Designing a nanobody against a Planctomycetia heavy metal transport/detoxification protein

Target sequence: MSLLSRRSLLLAAAALTIAGLGSSVEARAESPAITYTTIQVKSMHCDACAKKIARKLYAIPGVVEVRADVPKNIAYVVPQKDKVLSPKQMWEAVEAAGFPVASLTGPTGTFQTKPR

Starting nanobody, numbered sequentially along the chain: QLQLVESGGGLVQAGGSLRLSCTASGFAYDMGWFRQGPGKEREFVASINVRIGITNYADSVKGRFTISRDNAKNTLYLQMNSLKSEDTAVYYCAANRDPNSLYFDDEKAYAYWGKGTRVTVSS

Predicted starting complex, target first:
């Protein structure tokens, strides 16, 4: 756990990965983490609901894995390496499956309303 | 064919700790631990998504057990702390290789299973 950044500004960078700081520290494990999107669905309370949502999400080019946590109403979308998925497309895919979205958090931002 | 080999089971006193390991011979979307106690049905313990690291736990083990993975070694771990006699069971490593299986806690979602490692918690 560590970083090459040194004691810097507040506010910035969620450099929460700060560790010790007196150094520059080793980062996490061997490979870079895959960036993914978390979609909070307002009501996804059944297996069939999650499968409908996943089918629509898998139709988006560049989606390689969809997972669901049905009790928590969460869908996770994993993109192809180096692909940035459109928040709008993912939001609309869940709506097209028949389910309203509460929020969407991905590498380009967090959305509490349908992205433009 | 994906193979899963568990290790680390044994006899431990109540309140003690034990770490289970499971080495996988190939890729899986999800890996998990299930257990079967004496006279009981096999039950979910914990799971982890291999790509993104999202974890899930059965309520009975939350706060006491921690699932983790070493990607370089392709090895799944279960750190078990504050062990109770109710934790006595055969613990199974399981893996899911179906990208369309969306459940973390249903054994039917896991097509690949280890032979199990026995944990006995004595009082």
């Amino acid at each position: 756990m560590s970083l090459l950044s040194r004691r810097s500004l507040l506010l910035a960078a969620a450099a929460l990965t700060i560790a010790g700081l007196g150094s520059s520290v080793e980062a996490r494990a061997e490979s870079p983490a895959i960036t993914y999107t978390t979609i909070q669905v307002k009501s996804m309370h059944c297996d069939a609901c999650a499968k409908k949502i996943a089918r629509k999400l898998y139709a988006i080019p560049g989606v390689v894995e969809v997972r669901a946590d049905v009790p928590k109403n969460i869908a996770y979308v994993v993109p192809q390496k180096d692909k940035v998925l459109s928040p709008k497309q993912m939001w609309e895919a869940v709506e097209a499956a028949g389910f309203p979205v509460a929020s969407l958090t991905g590498p380009t931002g967090t959305f509490q309303t349908k992205p433009r | 064919q994906l193979q899963l080999v568990e290790s680390g089971g044994g006899l431990v006193q109540a309140g003690g700790s034990l770490r289970l390991s499971c080495t996988a011979s190939g890729f899986a979307y999800d890996m998990g631990w299930f257990r079967q106690g004496p006279g009981k049905e096999r039950e979910f313990v914990a799971s982890i998504n291999v790509r993104i690291g999202i974890t899930n736990y059965a309520d009975s083990v939350k706060g006491r057990f921690t699932i983790s993975r070493d990607n370089a070694k392709n090895t799944l771990y279960l750190q078990m702390n504050s062990l109770k006699s109710e934790d006595t069971a055969v613990y199974y490593c399981a893996a899911n290789r179906d990208p369309n299986s969306l459940y973390f806690d249903d054994e039917k979602a896991y097509a690949y299973w280890g032979k199990g490692t026995r944990v006995t918690v004595s009082s």

All structures and binding effects here come from computation, not measurement.

1. The first design replaces D with Y at position 98 of the starting nanobody, our initial template. Honestly, the mutant looks like a large step backward in predicted binding. D98 only grazes target R67, yet with Y98 the binder has no reliable placement. So faint a contact does not explain the loss.

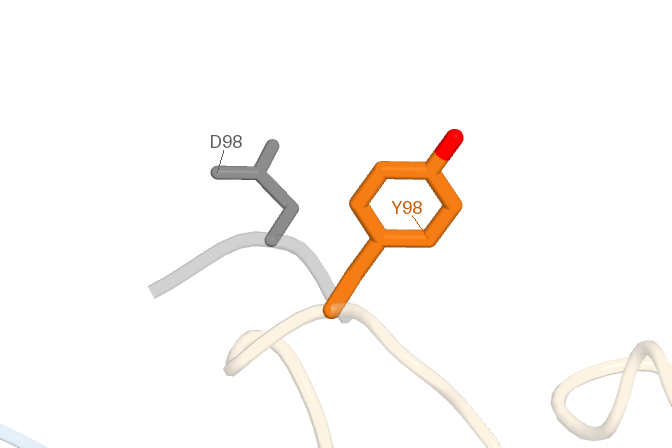
D to Y at position 98, with no target residue near enough to draw; close-ups show old side chains gray, new ones orange and target residues blue. Dashes in these pictures mark polar contacts in a single prediction; the discussion ignores those that don't recur across predictions.

2. Predicted binding after N to K at position 96: sharply reduced. N96 lies at the edge of contact with target R67, and the variant finds no convincing binding mode. Lysine may bring an unwelcome positive charge near that arginine.

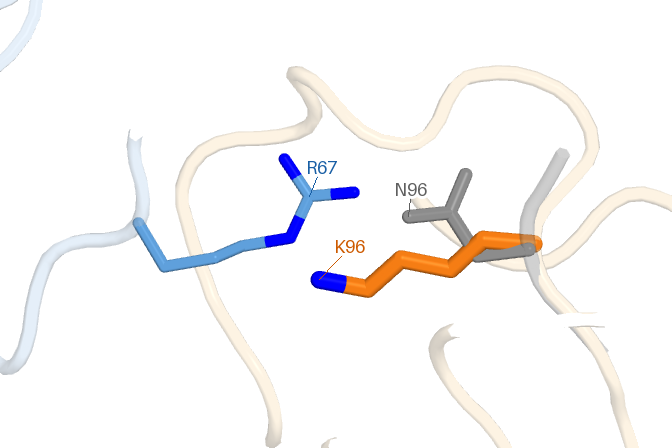
N to K at position 96, overlaid on the template's pose, with target R67.

3. Under N to R at position 100, binding is predicted to improve. N100 hardly reaches Y58 on a target helix, whereas R100 rests against it, plausibly because a long side chain with a flat tip suits an aromatic ring. Binder L102 trades target A54 for V66, R67 and A68, while binder R51 leaves target I34 and binder Y103 loses a hydrogen bond to the target's D47 backbone. This becomes the template.

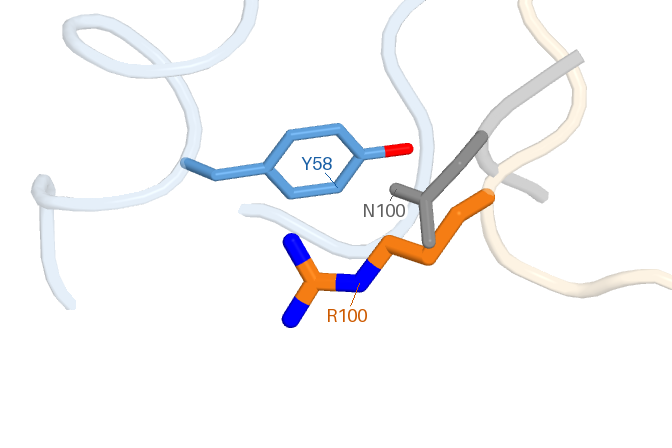
N to R at position 100, with target Y58.

4. Next is F to D at position 104. Honestly, this looks like a step backward in modelled binding. F104 lies against target strand residues R67 and Y76; D104 holds no lasting contact, and the binder shifts. A broad ring apparently serves better here than a small acid, despite the nearby arginine.

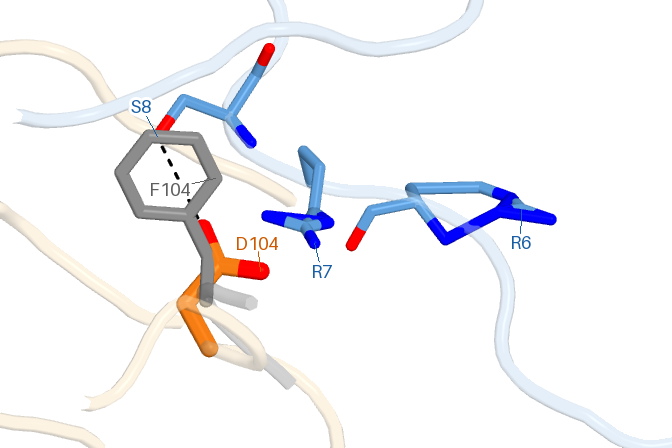
F to D at position 104, with the template overlaid on the new pose and target R6, R7 and S8.

5. Expected binding after N to R at position 49: greatly reduced. N49 hydrogen-bonds to E65 on a target strand. In a shifted pose, R49 instead bonds to the backbone of target A68 and presses against target R67. The lost E65 bond and the adjacent positive charges probably outweigh the new contacts.

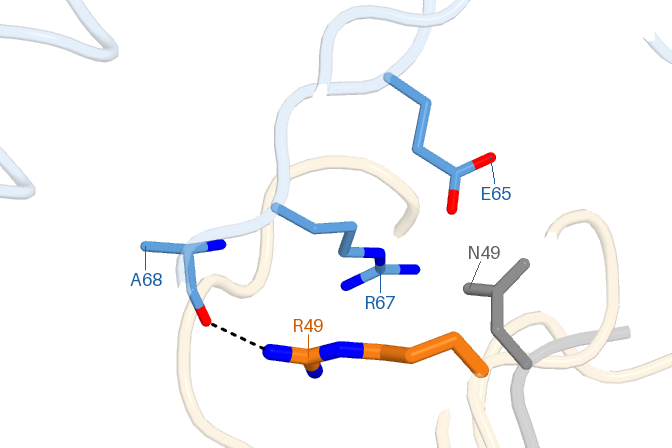
N to R at position 49, with target E65, R67 and A68.

6. Under R to F at position 51, predicted binding is severely impaired. R51 forms a salt bridge with target E65, which phenylalanine cannot do, and the variant cannot be placed reliably. Losing the charge may contribute, as may exchanging a flexible chain for a ring.

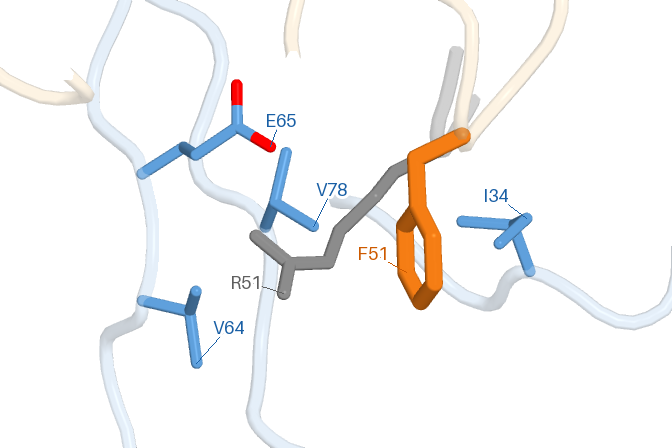
R to F at position 51, overlaid on the template's pose, with target I34, V64, E65 and V78.

7. Now take L to M at position 102. Frankly, the prediction looks like a big step backward. L102 nestles between target helix residues A50 and K51 and strand residues V66, R67 and A68, sharing a backbone hydrogen bond with A68. M102 loses that bond, K51 and V66; the binder moves, and its Y103 and F104 also lose contacts. Both side chains are hydrophobic, so leucine's branched shape seems to matter.

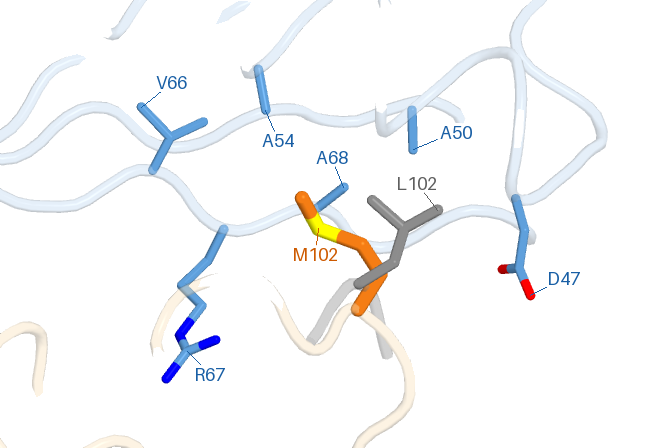
L to M at position 102, with the template overlaid on the new pose and target D47, A50, A54, V66, R67 and A68.

8. Computed binding after D to N at position 30 plus R to N at position 100: much reduced. In the template, D30 pairs with the charge of target R67 and R100 leans on target Y58. The double replacement leaves no dependable pose, and this design alone cannot apportion the blame.

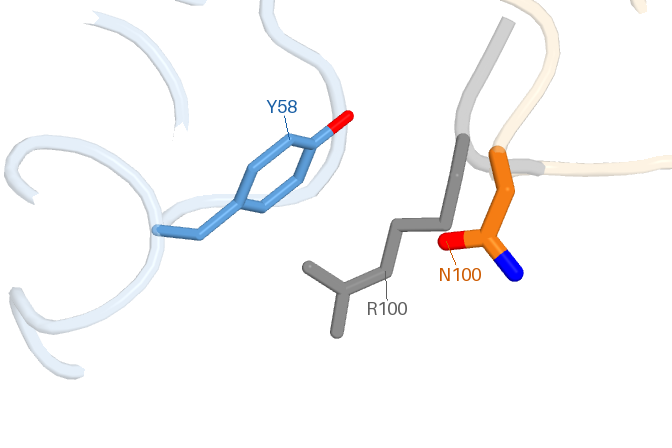
R to N at position 100, overlaid on the template's pose, with target Y58.

9. Under I to F at position 54, modelled binding is badly impaired. I54 sits against two target tyrosines, Y36 in a loop and Y76 in a strand. With F54, no credible complex emerges; the rigid ring may be too bulky for this spot.

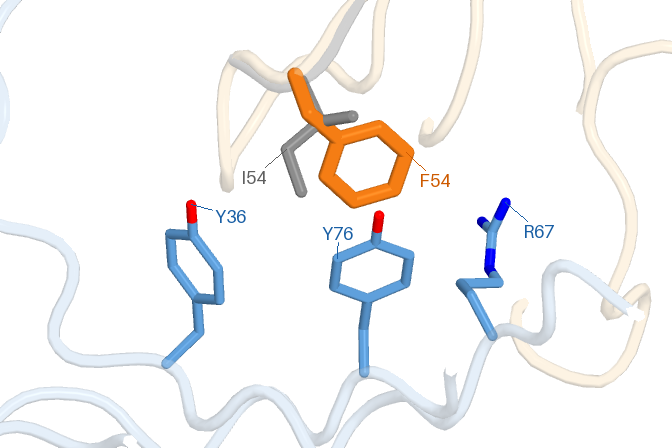
I to F at position 54, overlaid on the template's pose, with target Y36, R67 and Y76.

10. This design combines Y to F at position 29 with I to V at position 54. Honestly, it looks like a step backward in predicted binding. Y29 rests on target E65, which F29 only brushes. V54 keeps isoleucine's contacts with target Y36 and Y76, though the pose changes. The missing hydroxyl, the smaller aliphatic side chain or both could be responsible.

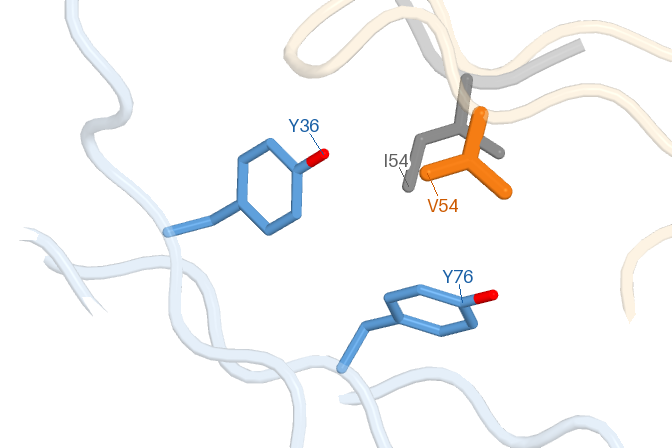
I to V at position 54, with target Y36 and Y76.

11. Predicted binding after R to W at position 51: sharply reduced. Tryptophan cannot reproduce the salt bridge to target E65, and the binder's placement becomes uncertain. As with phenylalanine, aromatic surface seems a poor substitute for arginine.

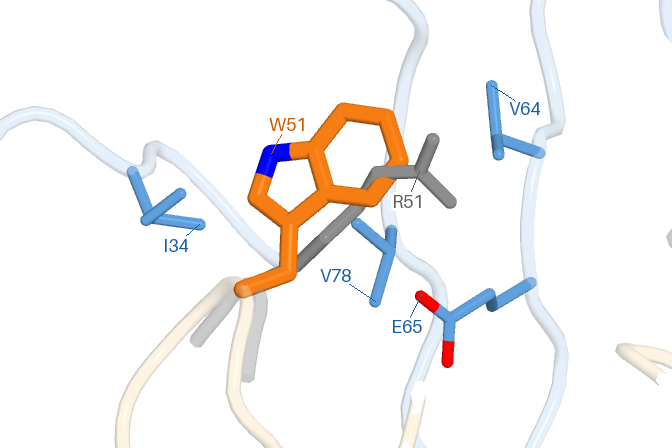
R to W at position 51, overlaid on the template's pose, with target I34, V64, E65 and V78.

12. Under I to V at position 52 and I to L at position 54, computed binding is improved. The partners stay the same: target Y36 and V78 for position 52, and target Y36 and Y76 for position 54. A better fit on this hydrophobic patch is plausible, but neither replacement can be credited alone. Both enter the template.

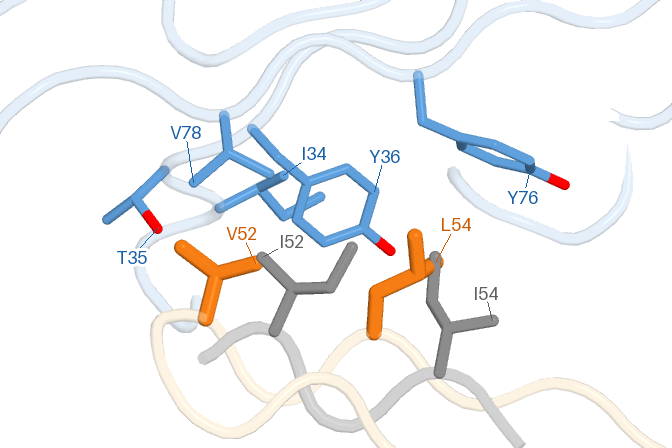
I to V at position 52 and I to L at position 54, with target I34, T35, Y36, Y76 and V78.

13. Consider D to T at position 30. Honestly, the mutant looks like an improvement in predicted binding. D30 makes a salt bridge with target R67 but also lies near the negative target E65. Neutral T30 scarcely meets R67, so relief from repulsion may repay the lost bridge. Elsewhere, binder N56 gains a hydrogen bond to target Y76 and binder D59 a salt bridge with target K72, while binder R51 leaves target V78. T30 is carried forward.

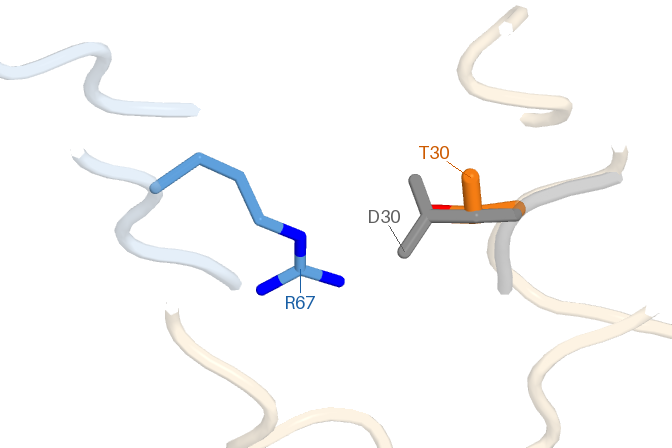
D to T at position 30, with target R67.

14. Expected binding after Y to R at position 29 with L to I at position 54: reduced. Position 29 stays peripheral, skimming target V64 and E65 instead of E65 and R67, and I54 retains both target tyrosines. Target R67 gains a hydrogen bond with binder T30 but loses one with the backbone of binder P99. The two replacements' effects cannot be separated.

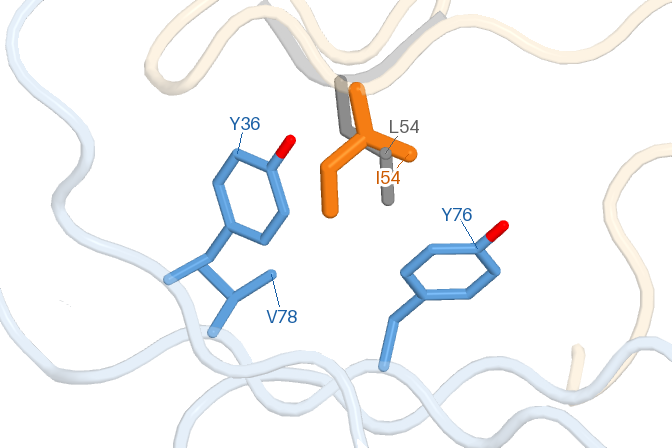
L to I at position 54, with target Y36, Y76 and V78.

15. Under L to D at position 102, predicted binding is severely impaired. Leucine fills the space between the target's helix and strand, whereas the aspartate variant has no trustworthy pose. Burying a charge against target A50, V66 and A68 is probably costly, and aspartate, like methionine, fails to supply leucine's branched hydrocarbon tip.

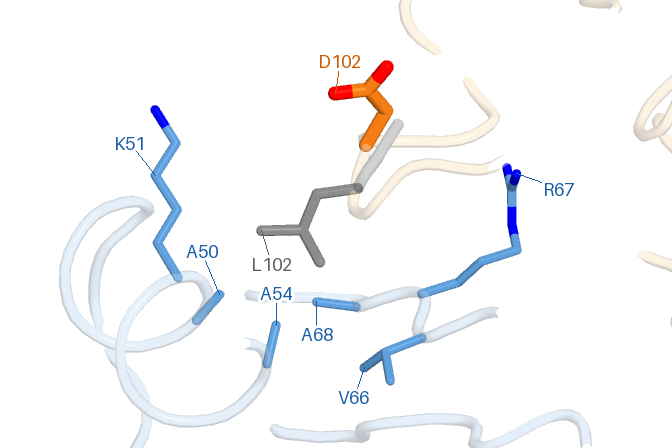
L to D at position 102, with target A50, K51, A54, V66, R67 and A68.

16. Here R to N at position 100 is made alone. Frankly, it looks like a large step backward in modelled binding. Without arginine lying on target Y58, the binder has no well-defined placement. This isolated reversal supports the value of arginine's reach, first suggested by design 3.

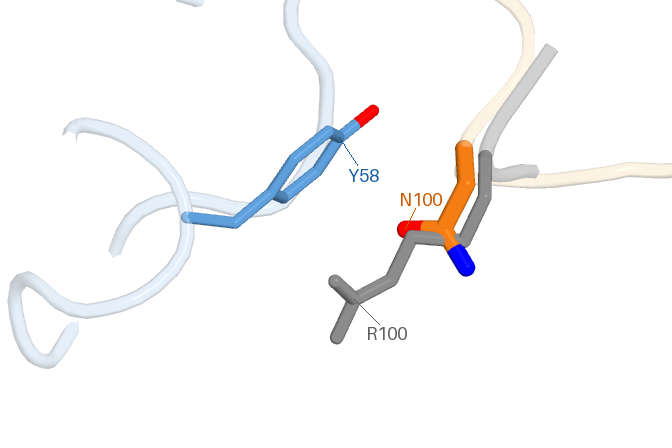
R to N at position 100, with target Y58.

17. Computed binding after R to H at position 51: greatly reduced. Histidine, like the other rings tried here, gives no reliable complex. Yet R51 makes only glancing contact with target E65 in this template, so a lost salt bridge cannot fully explain the preference for arginine.

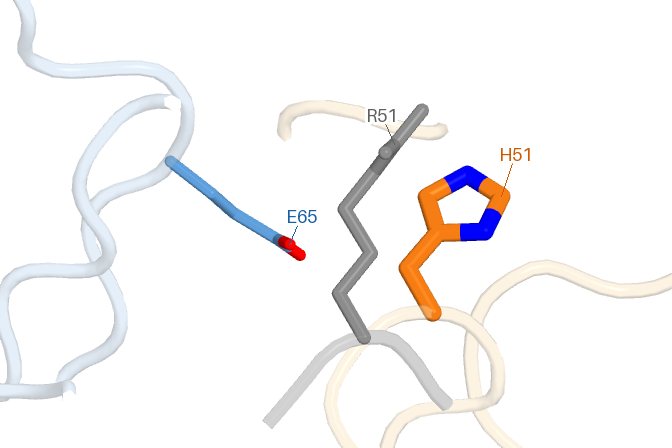
R to H at position 51, with target E65.

18. Under Y to K at position 103, predicted binding is strongly impaired. Y103 hydrogen-bonds to target D47 and lies against D47, A50, A68 and V70. K103 offers only a salbridge-forming charge toward D47, which apparently cannot make up for the ring's broad contact.

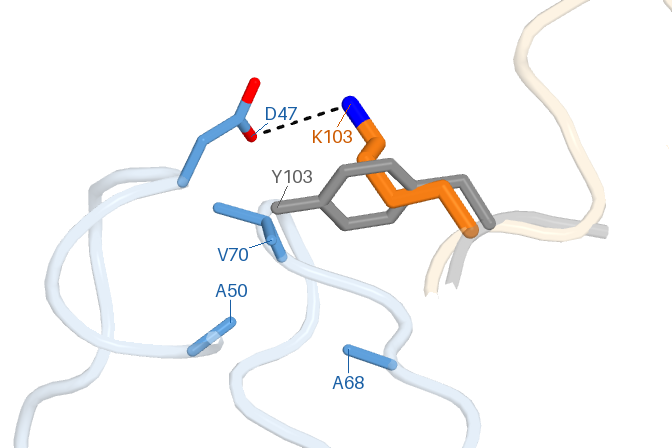
Y to K at position 103, with target D47, A50, A68 and V70.

The best design overall is design 13, which carries T30, V52, L54 and R100 and is predicted to bind far better than the starting nanobody, with a confidently modelled interface.

Its sequence: QLQLVESGGGLVQAGGSLRLSCTASGFAYTMGWFRQGPGKEREFVASINVRVGLTNYADSVKGRFTISRDNAKNTLYLQMNSLKSEDTAVYYCAANRDPRSLYFDDEKAYAYWGKGTRVTVSS

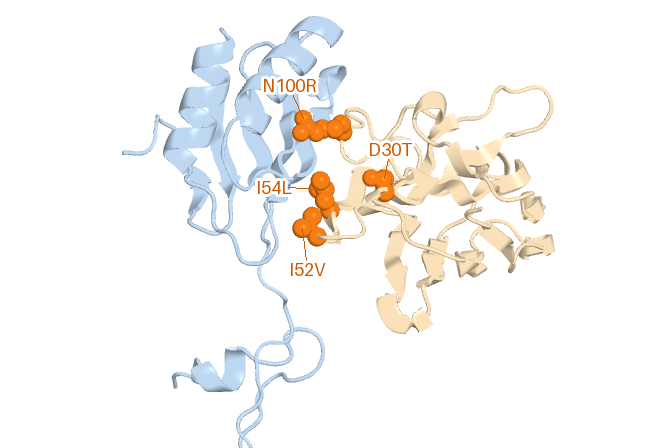
The final complex, with the target pale blue, the binder pale orange and side chains that differ from the start as orange spheres.

What does this target want? The predictions favor a binder loop with arginine at 100 against target Y58, leucine at 102 between helix and strand, tyrosine at 103 beside target D47, and phenylalanine at 104 on the strand surface. Backbone hydrogen bonds from binder P99 and S101 support this loop. On the patch formed by target Y36, Y76 and V78, they favor moderate aliphatic side chains, best as the pair V52 and L54.

Among polar binder positions, the predictions favor asparagine at 49 facing target E65, arginine at 51, and threonine over aspartate at 30, with N56 and D59 reaching target Y76 and K72. They disfavor rings at 51, 54 and 98, positive charges at 49 and 96 near target R67, and the charged replacements tried at 102 to 104. At 102 even methionine fares poorly, suggesting that shape matters as well as hydrophobicity.